An arginine projects from a helix of the target, an AB hydrolase-1 domain-containing protein from Legionellaceae, on a surface rich in basic side chains. The binder was an 89-residue helical minibinder. Structures and outcomes alike were computed, with changes in binding reflecting how a predictive model rated each variant's interface.

Target sequence: MITSSLTHVRDLLHAQLCYQAFITPIFLPLEKPYRDFAKRACEFIEGKRTEVIHQEFPRHHVLHRFEPQRDTNNRKILIAHGWISRAAYMARLIDSLYQQGYEVYALDFPAHGEAKGLQLPWTDAVAILRDTINQYGPFYAVIGHSFGGSMLLNTLNISGQLPNWKLKYKPECAILIASPTQMRSPVNRIAKKFKLSGHGYLQLRQVMRQQAQFDLKLIRLNHFISQIPHIPFLCIHGELDKTVNIRESIEFCKKYPDAKLRLLPEANHISVLVDERVEQLVCDFLEKPDCH

Starting binder: MKSIFDEFDDWLNSKKYRLKEDIDHKFNMGDDLIDDYEDSGGKGREETVEKIKKLIEEIKEAAEELGDEEIFDELNDEFNLEILEAFIS

Predicted starting complex, target first:
Amino acid sequence: MITSSLTHVRDLLHAQLCYQAFITPIFLPLEKPYRDFAKRACEFIEGKRTEVIHQEFPRHHVLHRFEPQRDTNNRKILIAHGWISRAAYMARLIDSLYQQGYEVYALDFPAHGEAKGLQLPWTDAVAILRDTINQYGPFYAVIGHSFGGSMLLNTLNISGQLPNWKLKYKPECAILIASPTQMRSPVNRIAKKFKLSGHGYLQLRQVMRQQAQFDLKLIRLNHFISQIPHIPFLCIHGELDKTVNIRESIEFCKKYPDAKLRLLPEANHISVLVDERVEQLVCDFLEKPDCH
Amino acid sequence: MKSIFDEFDDWLNSKKYRLKEDIDHKFNMGDDLIDDYEDSGGKGREETVEKIKKLIEEIKEAAEELGDEEIFDELNDEFNLEILEAFIS
Repeated sequence: MITSSLTHVRDLLHAQLCYQAFITPIFLPLEKPYRDFAKRACEFIEGKRTEVIHQEFPRHHVLHRFEPQRDTNNRKILIAHGWISRAAYMARLIDSLYQQGYEVYALDFPAHGEAKGLQLPWTDAVAILRDTINQYGPFYAVIGHSFGGSMLLNTLNISGQLPNWKLKYKPECAILIASPTQMRSPVNRIAKKFKLSGHGYLQLRQVMRQQAQFDLKLIRLNHFISQIPHIPFLCIHGELDKTVNIRESIEFCKKYPDAKLRLLPEANHISVLVDERVEQLVCDFLEKPDCH
Repeated sequence: MKSIFDEFDDWLNSKKYRLKEDIDHKFNMGDDLIDDYEDSGGKGREETVEKIKKLIEEIKEAAEELGDEEIFDELNDEFNLEILEAFIS
């Protein structure tokens, strides 16, 4: 009894620490080649953006707007970066789309890029994407890498299930690059790093449910696949990705009939951001999203 | 020689993939049972425990028949069998 009570308290504290780590990006120093890329990417954003939009709710975030000066196609694109990344790291894709006449909105989530704060709960990321789409839409396409793709997918999913989360404008297509399609995968990964017991994990589920204030069942793929909008999806995934297993994209595309899958030999989780094949696949898809 | 696309299609139709899908489904049923139990405020624990015990047995049997530790480890990284075991302990 005393041992059981001490174990229960330890599991509760352990789960709370795990949750705090889950929502807190930690930025470590980059090796020189990545620092050089990061510097050039940030200089590109600063040199090309036509507007910087600051929004404060629910947490401070930044939209980098790229309005084409000529040959506009009158289509808007929203771009969402991954965990411990930033809008600027998607500069290759932003530049390509901007040059083709798209109006590009590239988001810096709270605690990332030029946005303030120390934490980013995933429900705030979804709320920010919902609010961005509602305020600056309609978007022709939404494009996300890693965490950003996962958050876009959950935004579309939750909007189909919960009235308070409805999107005013449905995007016409979506592109997921190296993105988890199940929120449990990154949660399980951090729980294992923290070495949560099974009971500790059960406590973590309760913490996440209390924070979300809705049923976590709703964000599992087997429950939401029929609830997301019937729009074309493109899923691009590197075959060497060790951070997000390619099965995430394979399983999503198998279950979602409007999804197209492109696996890239010799690409990993990060290299997809600068891969010319990704640029070409995205551009081709945006021209004919219903083709295939 | 088959193309890489033909090999992927063969994988999707394989017995291993079907067993993987069966294990995936059973894990999701377990998660649904725990979520429903928590949403009810803890009603029907004894019935829920018995259903999860059966799912654990079925998952272990399917994993043995699958015979592929790497595939099972990938599923277990996503779902974590230890969660189901903790619930019934």

That arginine was target R184. Each trial applied swaps to the best design so far, termed the parent.

## Trial 1

For D31E/E74S/D77I, predicted binding moved downward. The swaps lengthened one binder acid in helix 2 and removed two from helix 4. Neither design docked convincingly, so contacts offered no explanation, and the starting binder remained the parent.

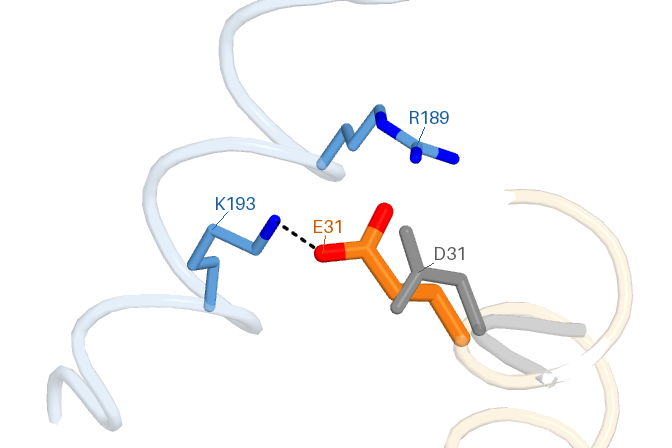
D31E near target R189 and K193, with the old binder superposed on the new pose (old side chain gray, new orange, target residues blue). These views use one predicted model apiece and draw its polar contacts as dashes; the text follows the consensus of the predictions, so the two can differ.

## Trial 2

E82Q was predicted to reduce affinity. It neutralized an acid in binder helix 5, but placement on the target stayed uncertain, leaving the cause unknown. The swap was discarded.

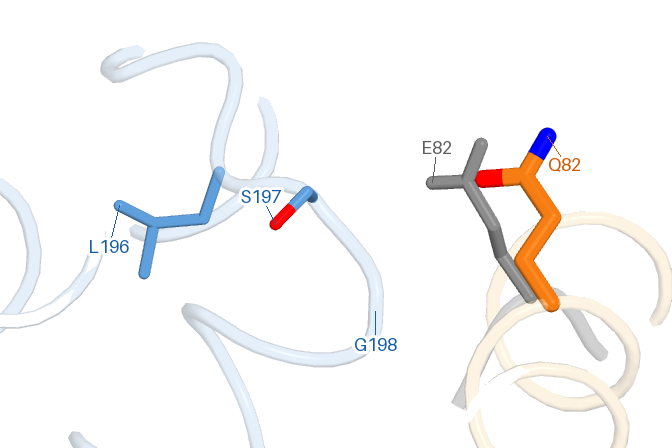
E82Q beside target L196, S197 and G198.

## Trial 3

According to the prediction, D36Q/F79L/E82K bound worse than the parent. It shrank a binder loop residue and raised the net charge, plausibly a poor match for a basic surface, though no reliable pose supported that inference. The parent was retained.

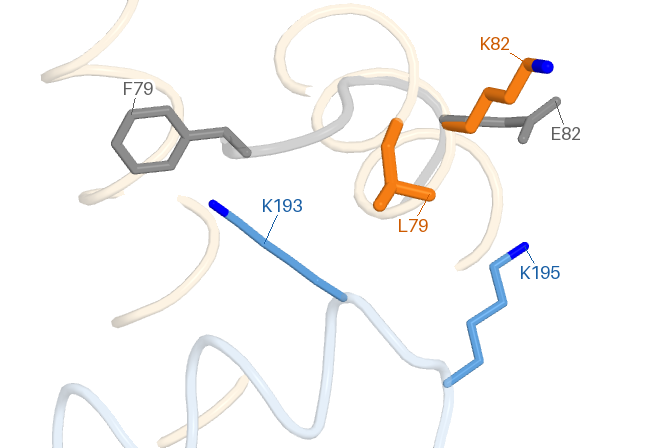
F79L and E82K with target K193 and K195.

## Trial 4

The W11K variant was modelled to associate far more readily than the parent. The binder now had a credible pose, although K11, in helix 1, made no persistent contact with the target. Replacing the bulky tryptophan may have acted indirectly, through the arrangement of the binder's helices. This variant became the parent.

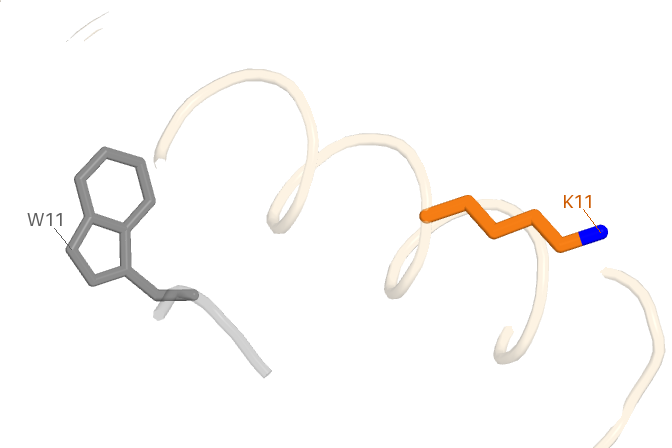
W11K, with no target residue near enough to be drawn.

## Trial 5

Carrying K20L/E38L/E78N, the binder was predicted to bind far worse. In the parent, binder E38 had lain against target Q206 and paired with R209, while binder E78 had formed a salt bridge with R184 and a backbone hydrogen bond to N188. K20 had no lasting contact. The variant no longer docked reliably, perhaps because both charge pairs went at once, and was dropped.

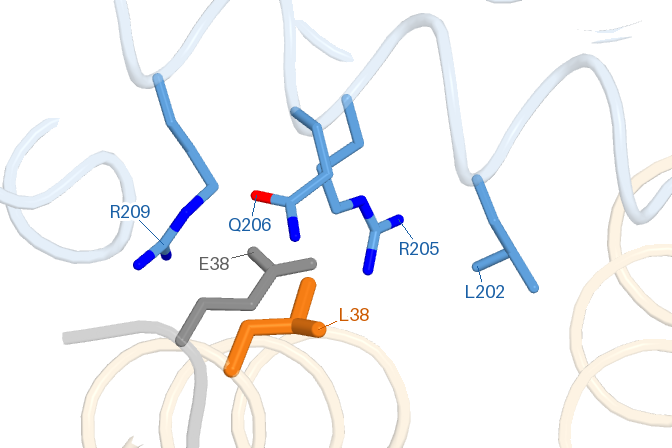
E38L among target L202, R205, Q206 and R209.

## Trial 6

D32E/D36R/E74Q/A86F was expected to bind far more weakly than the parent. Binder D32 had paired with target R220 and hydrogen-bonded to H223, and D36 had paired with K217 despite nearby D215. Binder E74 had only grazed R247, while A86 had nestled against G198 and H199. Charge reversal beside K217 or crowding at position 86 could explain why the pose dissolved. No swap was kept.

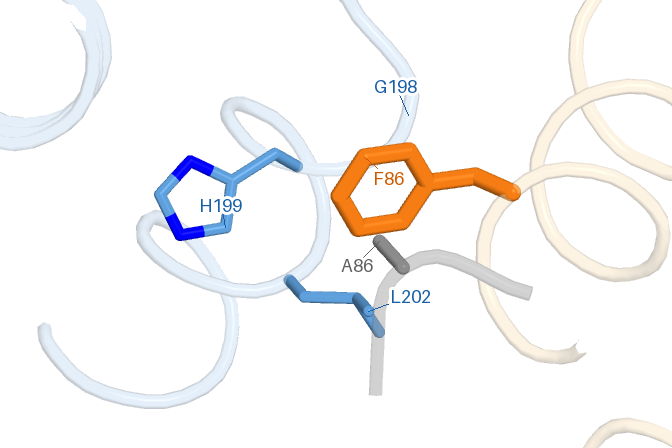
A86F facing target G198, H199 and L202.

## Trial 7

With D9L/E38L/F87L, the predicted direction was upward. As the pose shifted, binder position 38 traded its R209 salt bridge for packing against target R205 and R209, whose aliphatic stems can accommodate leucine. Binder L87 kept the phenylalanine's contact with L202 and added G198, and binder D39 gained a salt bridge to K217. Position 9 stayed outside the interface. No single swap could be credited, and all three were carried forward.

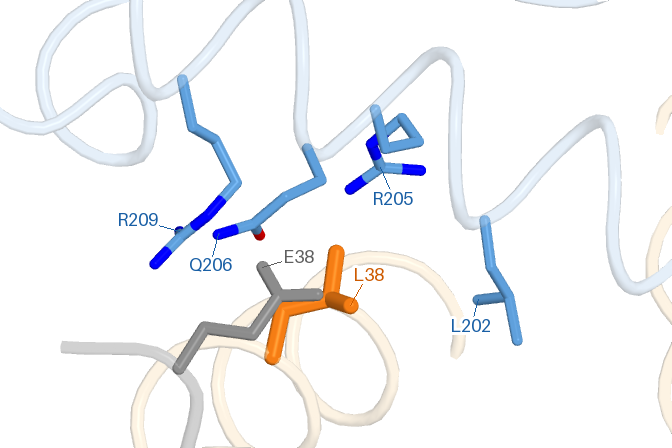
E38L with target L202, R205, Q206 and R209.

## Trial 8

E78R was computed to be strongly affinity-reducing. Binder E78, in helix 4, had by now only brushed target R189, whereas the arginine pressed against R184, bringing two positive charges together. The binder shifted, gaining packing on target I250, L263 and K254 but losing the contact of its L87 with G198. Repulsion was the likely cause, and the parent stood.

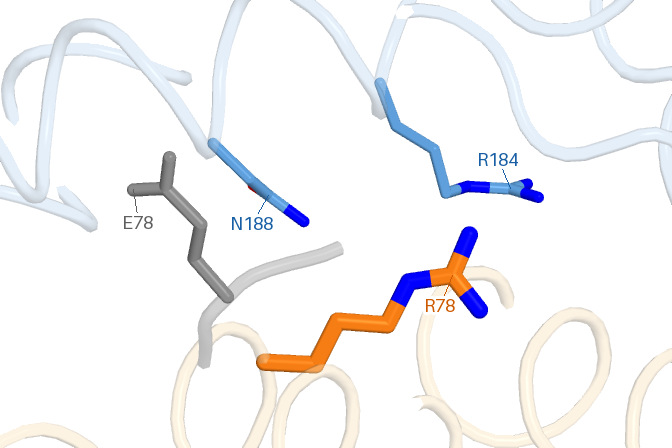
E78R beside target R184 and N188.

## Trial 9

The model had I4G/K20L/D39E/E78N binding better than the parent. Binder N78 packed on target S185 and hydrogen-bonded to R189, suggesting that a compact, neutral amide suited this spot. K20L removed both a salt bridge to target E251 and an unfavorable approach to K254. Binder E39 still paired with R209 but lost K217, and position 4 remained out of contact.

All four swaps entered the parent. It now held the entire set that had fared badly in trial 5, so their effect evidently depended on the surrounding sequence.

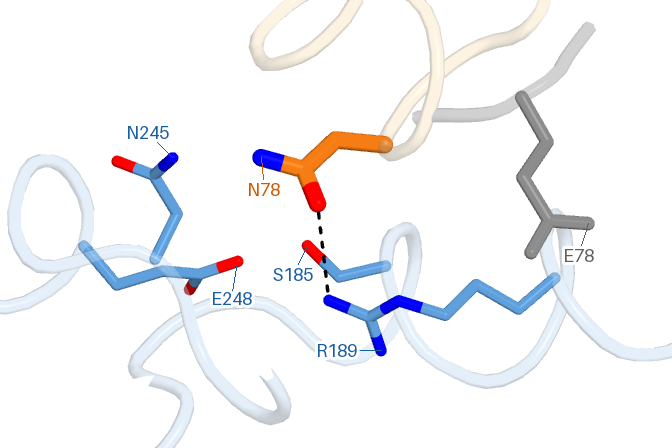
E78N with target S185, R189, N245 and E248.

## Trial 10

In the model, L12P/E39D/I71V associated about as readily as the parent. Binder D39 kept the salt bridge to target R209 and recovered the one to K217, while positions 12 and 71 lay off the interface. Elsewhere, binder D31 gained a backbone hydrogen bond to R220 and binder F8 left I246. These changes may have balanced out, and the parent was unchanged.

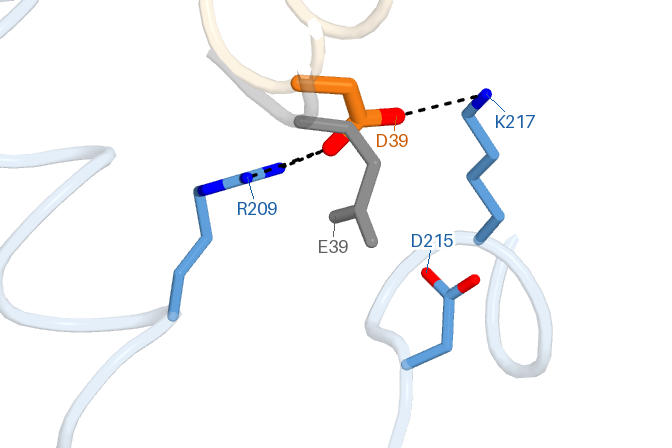
E39D near target R209, D215 and K217.

## Trial 11

Bearing S14T/E39D/I71V, the binder was predicted to bind much like the parent. This time binder D39 mirrored the glutamate, pairing with target R209 while lying close to acidic D215. Positions 14 and 71 did not engage the target. Either acid appeared acceptable at position 39, and the swaps were not adopted.

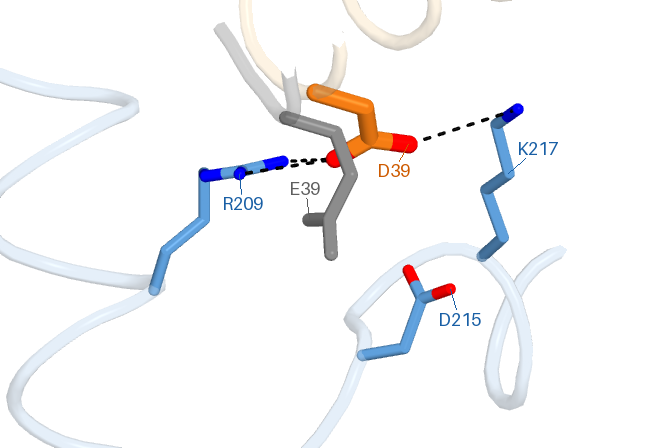
E39D alongside target R209, D215 and K217.

## Trial 12

One would expect G44N/A62L/L81D, from the prediction, to bind far more tightly than the parent. None of these positions, in a binder loop and helices 3 and 5, held a contact before or after. The pose nevertheless moved: binder Y17, L20 and E21 settled on target L263, I250 and E251, respectively, while salt bridges from binder E21 to K254 and D31 to R184 were lost. The swaps may have reshaped the bundle and thereby reseated helix 2. All three were kept.

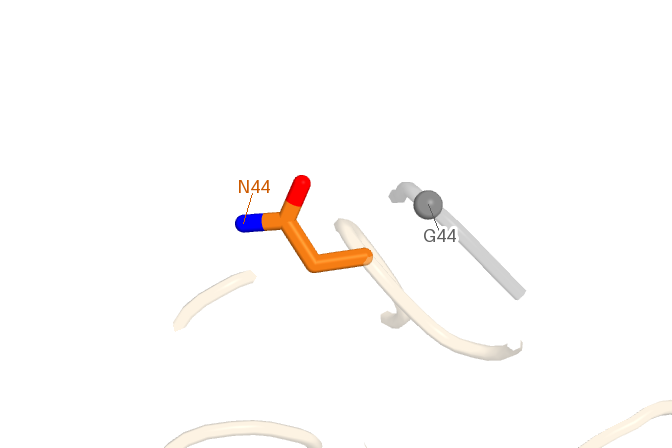
G44N, with no target residue within drawing range.

## Trial 13

For G4P/F5Y/D77L/L87F, predicted binding fell sharply. Binder D77 had formed a salt bridge with target K192, whereas leucine could only pack against K192 and N188. Position 87 touched L202 as either residue, and positions 4 and 5 stayed clear of the target. The lost charge pair may have mattered, but salt bridges appeared elsewhere, so contacts explained the drop only partly. The variant was set aside.

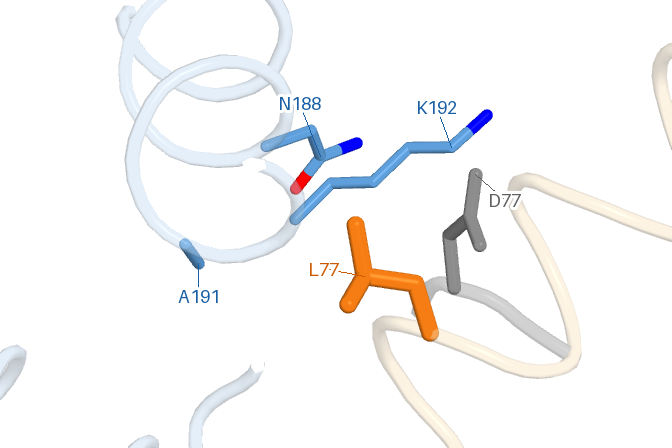
D77L facing target N188, A191 and K192.

## Trial 14

D24Y/D31Q/D32Q/E82L was predicted to lower affinity greatly. Binder D24, D31 and D32, along helix 2, had paired with target R184, R205 and R220, respectively, and binder E82 had hydrogen-bonded to the G198 backbone. The variant had no dependable pose, plausibly because this basic surface lost several acidic partners together. The parent was kept.

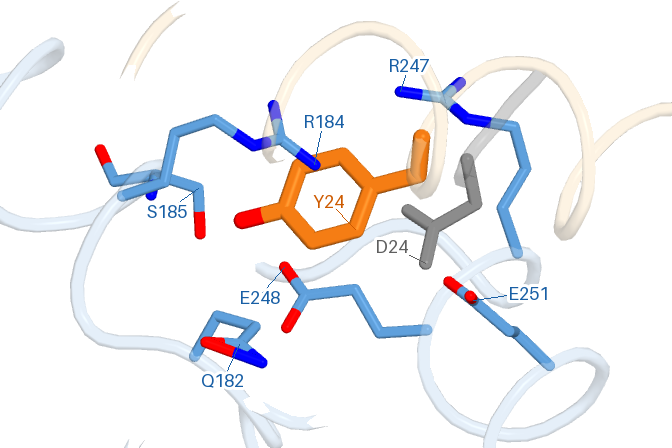
D24Y, laid onto the parent's pose, with target R184, R247, E248 and E251.

## Trial 15

According to the model, G4F/D36E/A86I bound far worse than the parent. Binder G4 had been outside the interface, D36 had paired with target R220, and A86 had fitted against G198, H199 and L202. Docking became uncertain, as it had with A86F. Bulk at position 86 was therefore suspect, though never tested alone, and the swaps were rejected.

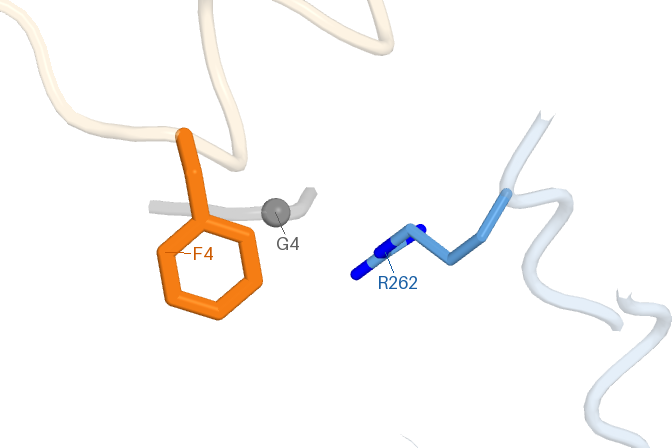
G4F, laid onto the parent's pose, near target R262.

## The final design

The best design came from trial 12 and combined I4G/D9L/W11K/K20L/E38L/D39E/G44N/A62L/E78N/L81D/F87L. It had a confidently modelled interface and was predicted to bind far better than the start.

Final binder: MKSGFDEFLDKLNSKKYRLLEDIDHKFNMGDDLIDDYLESGGKNREETVEKIKKLIEEIKELAEELGDEEIFDELNDNFNDEILEALIS

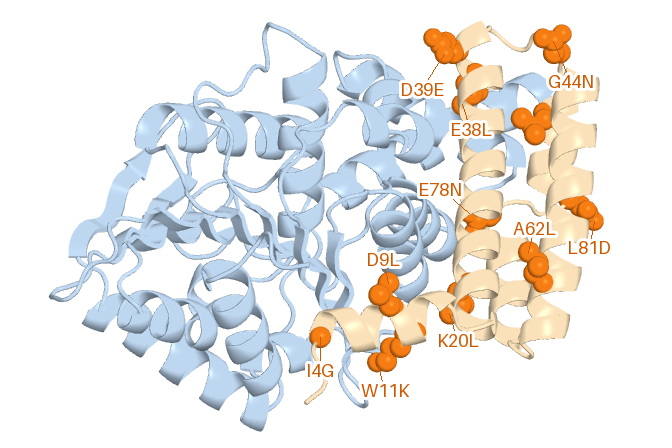
The final complex, with the target pale blue, the binder pale orange and side chains differing from the start as orange spheres.

The predictions favored acids facing the target's basic residues. In binder helix 2, D24 met R184, D31 and D35 met R205, and D32, D35 and D36 met R220. In helix 4, E70 met K242, E74 met R184 and R247, and D77 met K192. Polar side chains added hydrogen bonds, from binder H25 and N28 to target E251, N78 to N188, and E82 to the G198 backbone.

Hydrophobic packing flanked these pairs: binder Y17 and L20 near target I250, I34 and L38 on R205, I83 on Y201, and a small A86 with L87 on L202. Lysine was favored over tryptophan at binder position 11, despite lying outside the interface. The predictions argued against arginine at binder position 78 and, less certainly, against stripping the helix 2 acids, removing the charge at 77 or enlarging residue 86.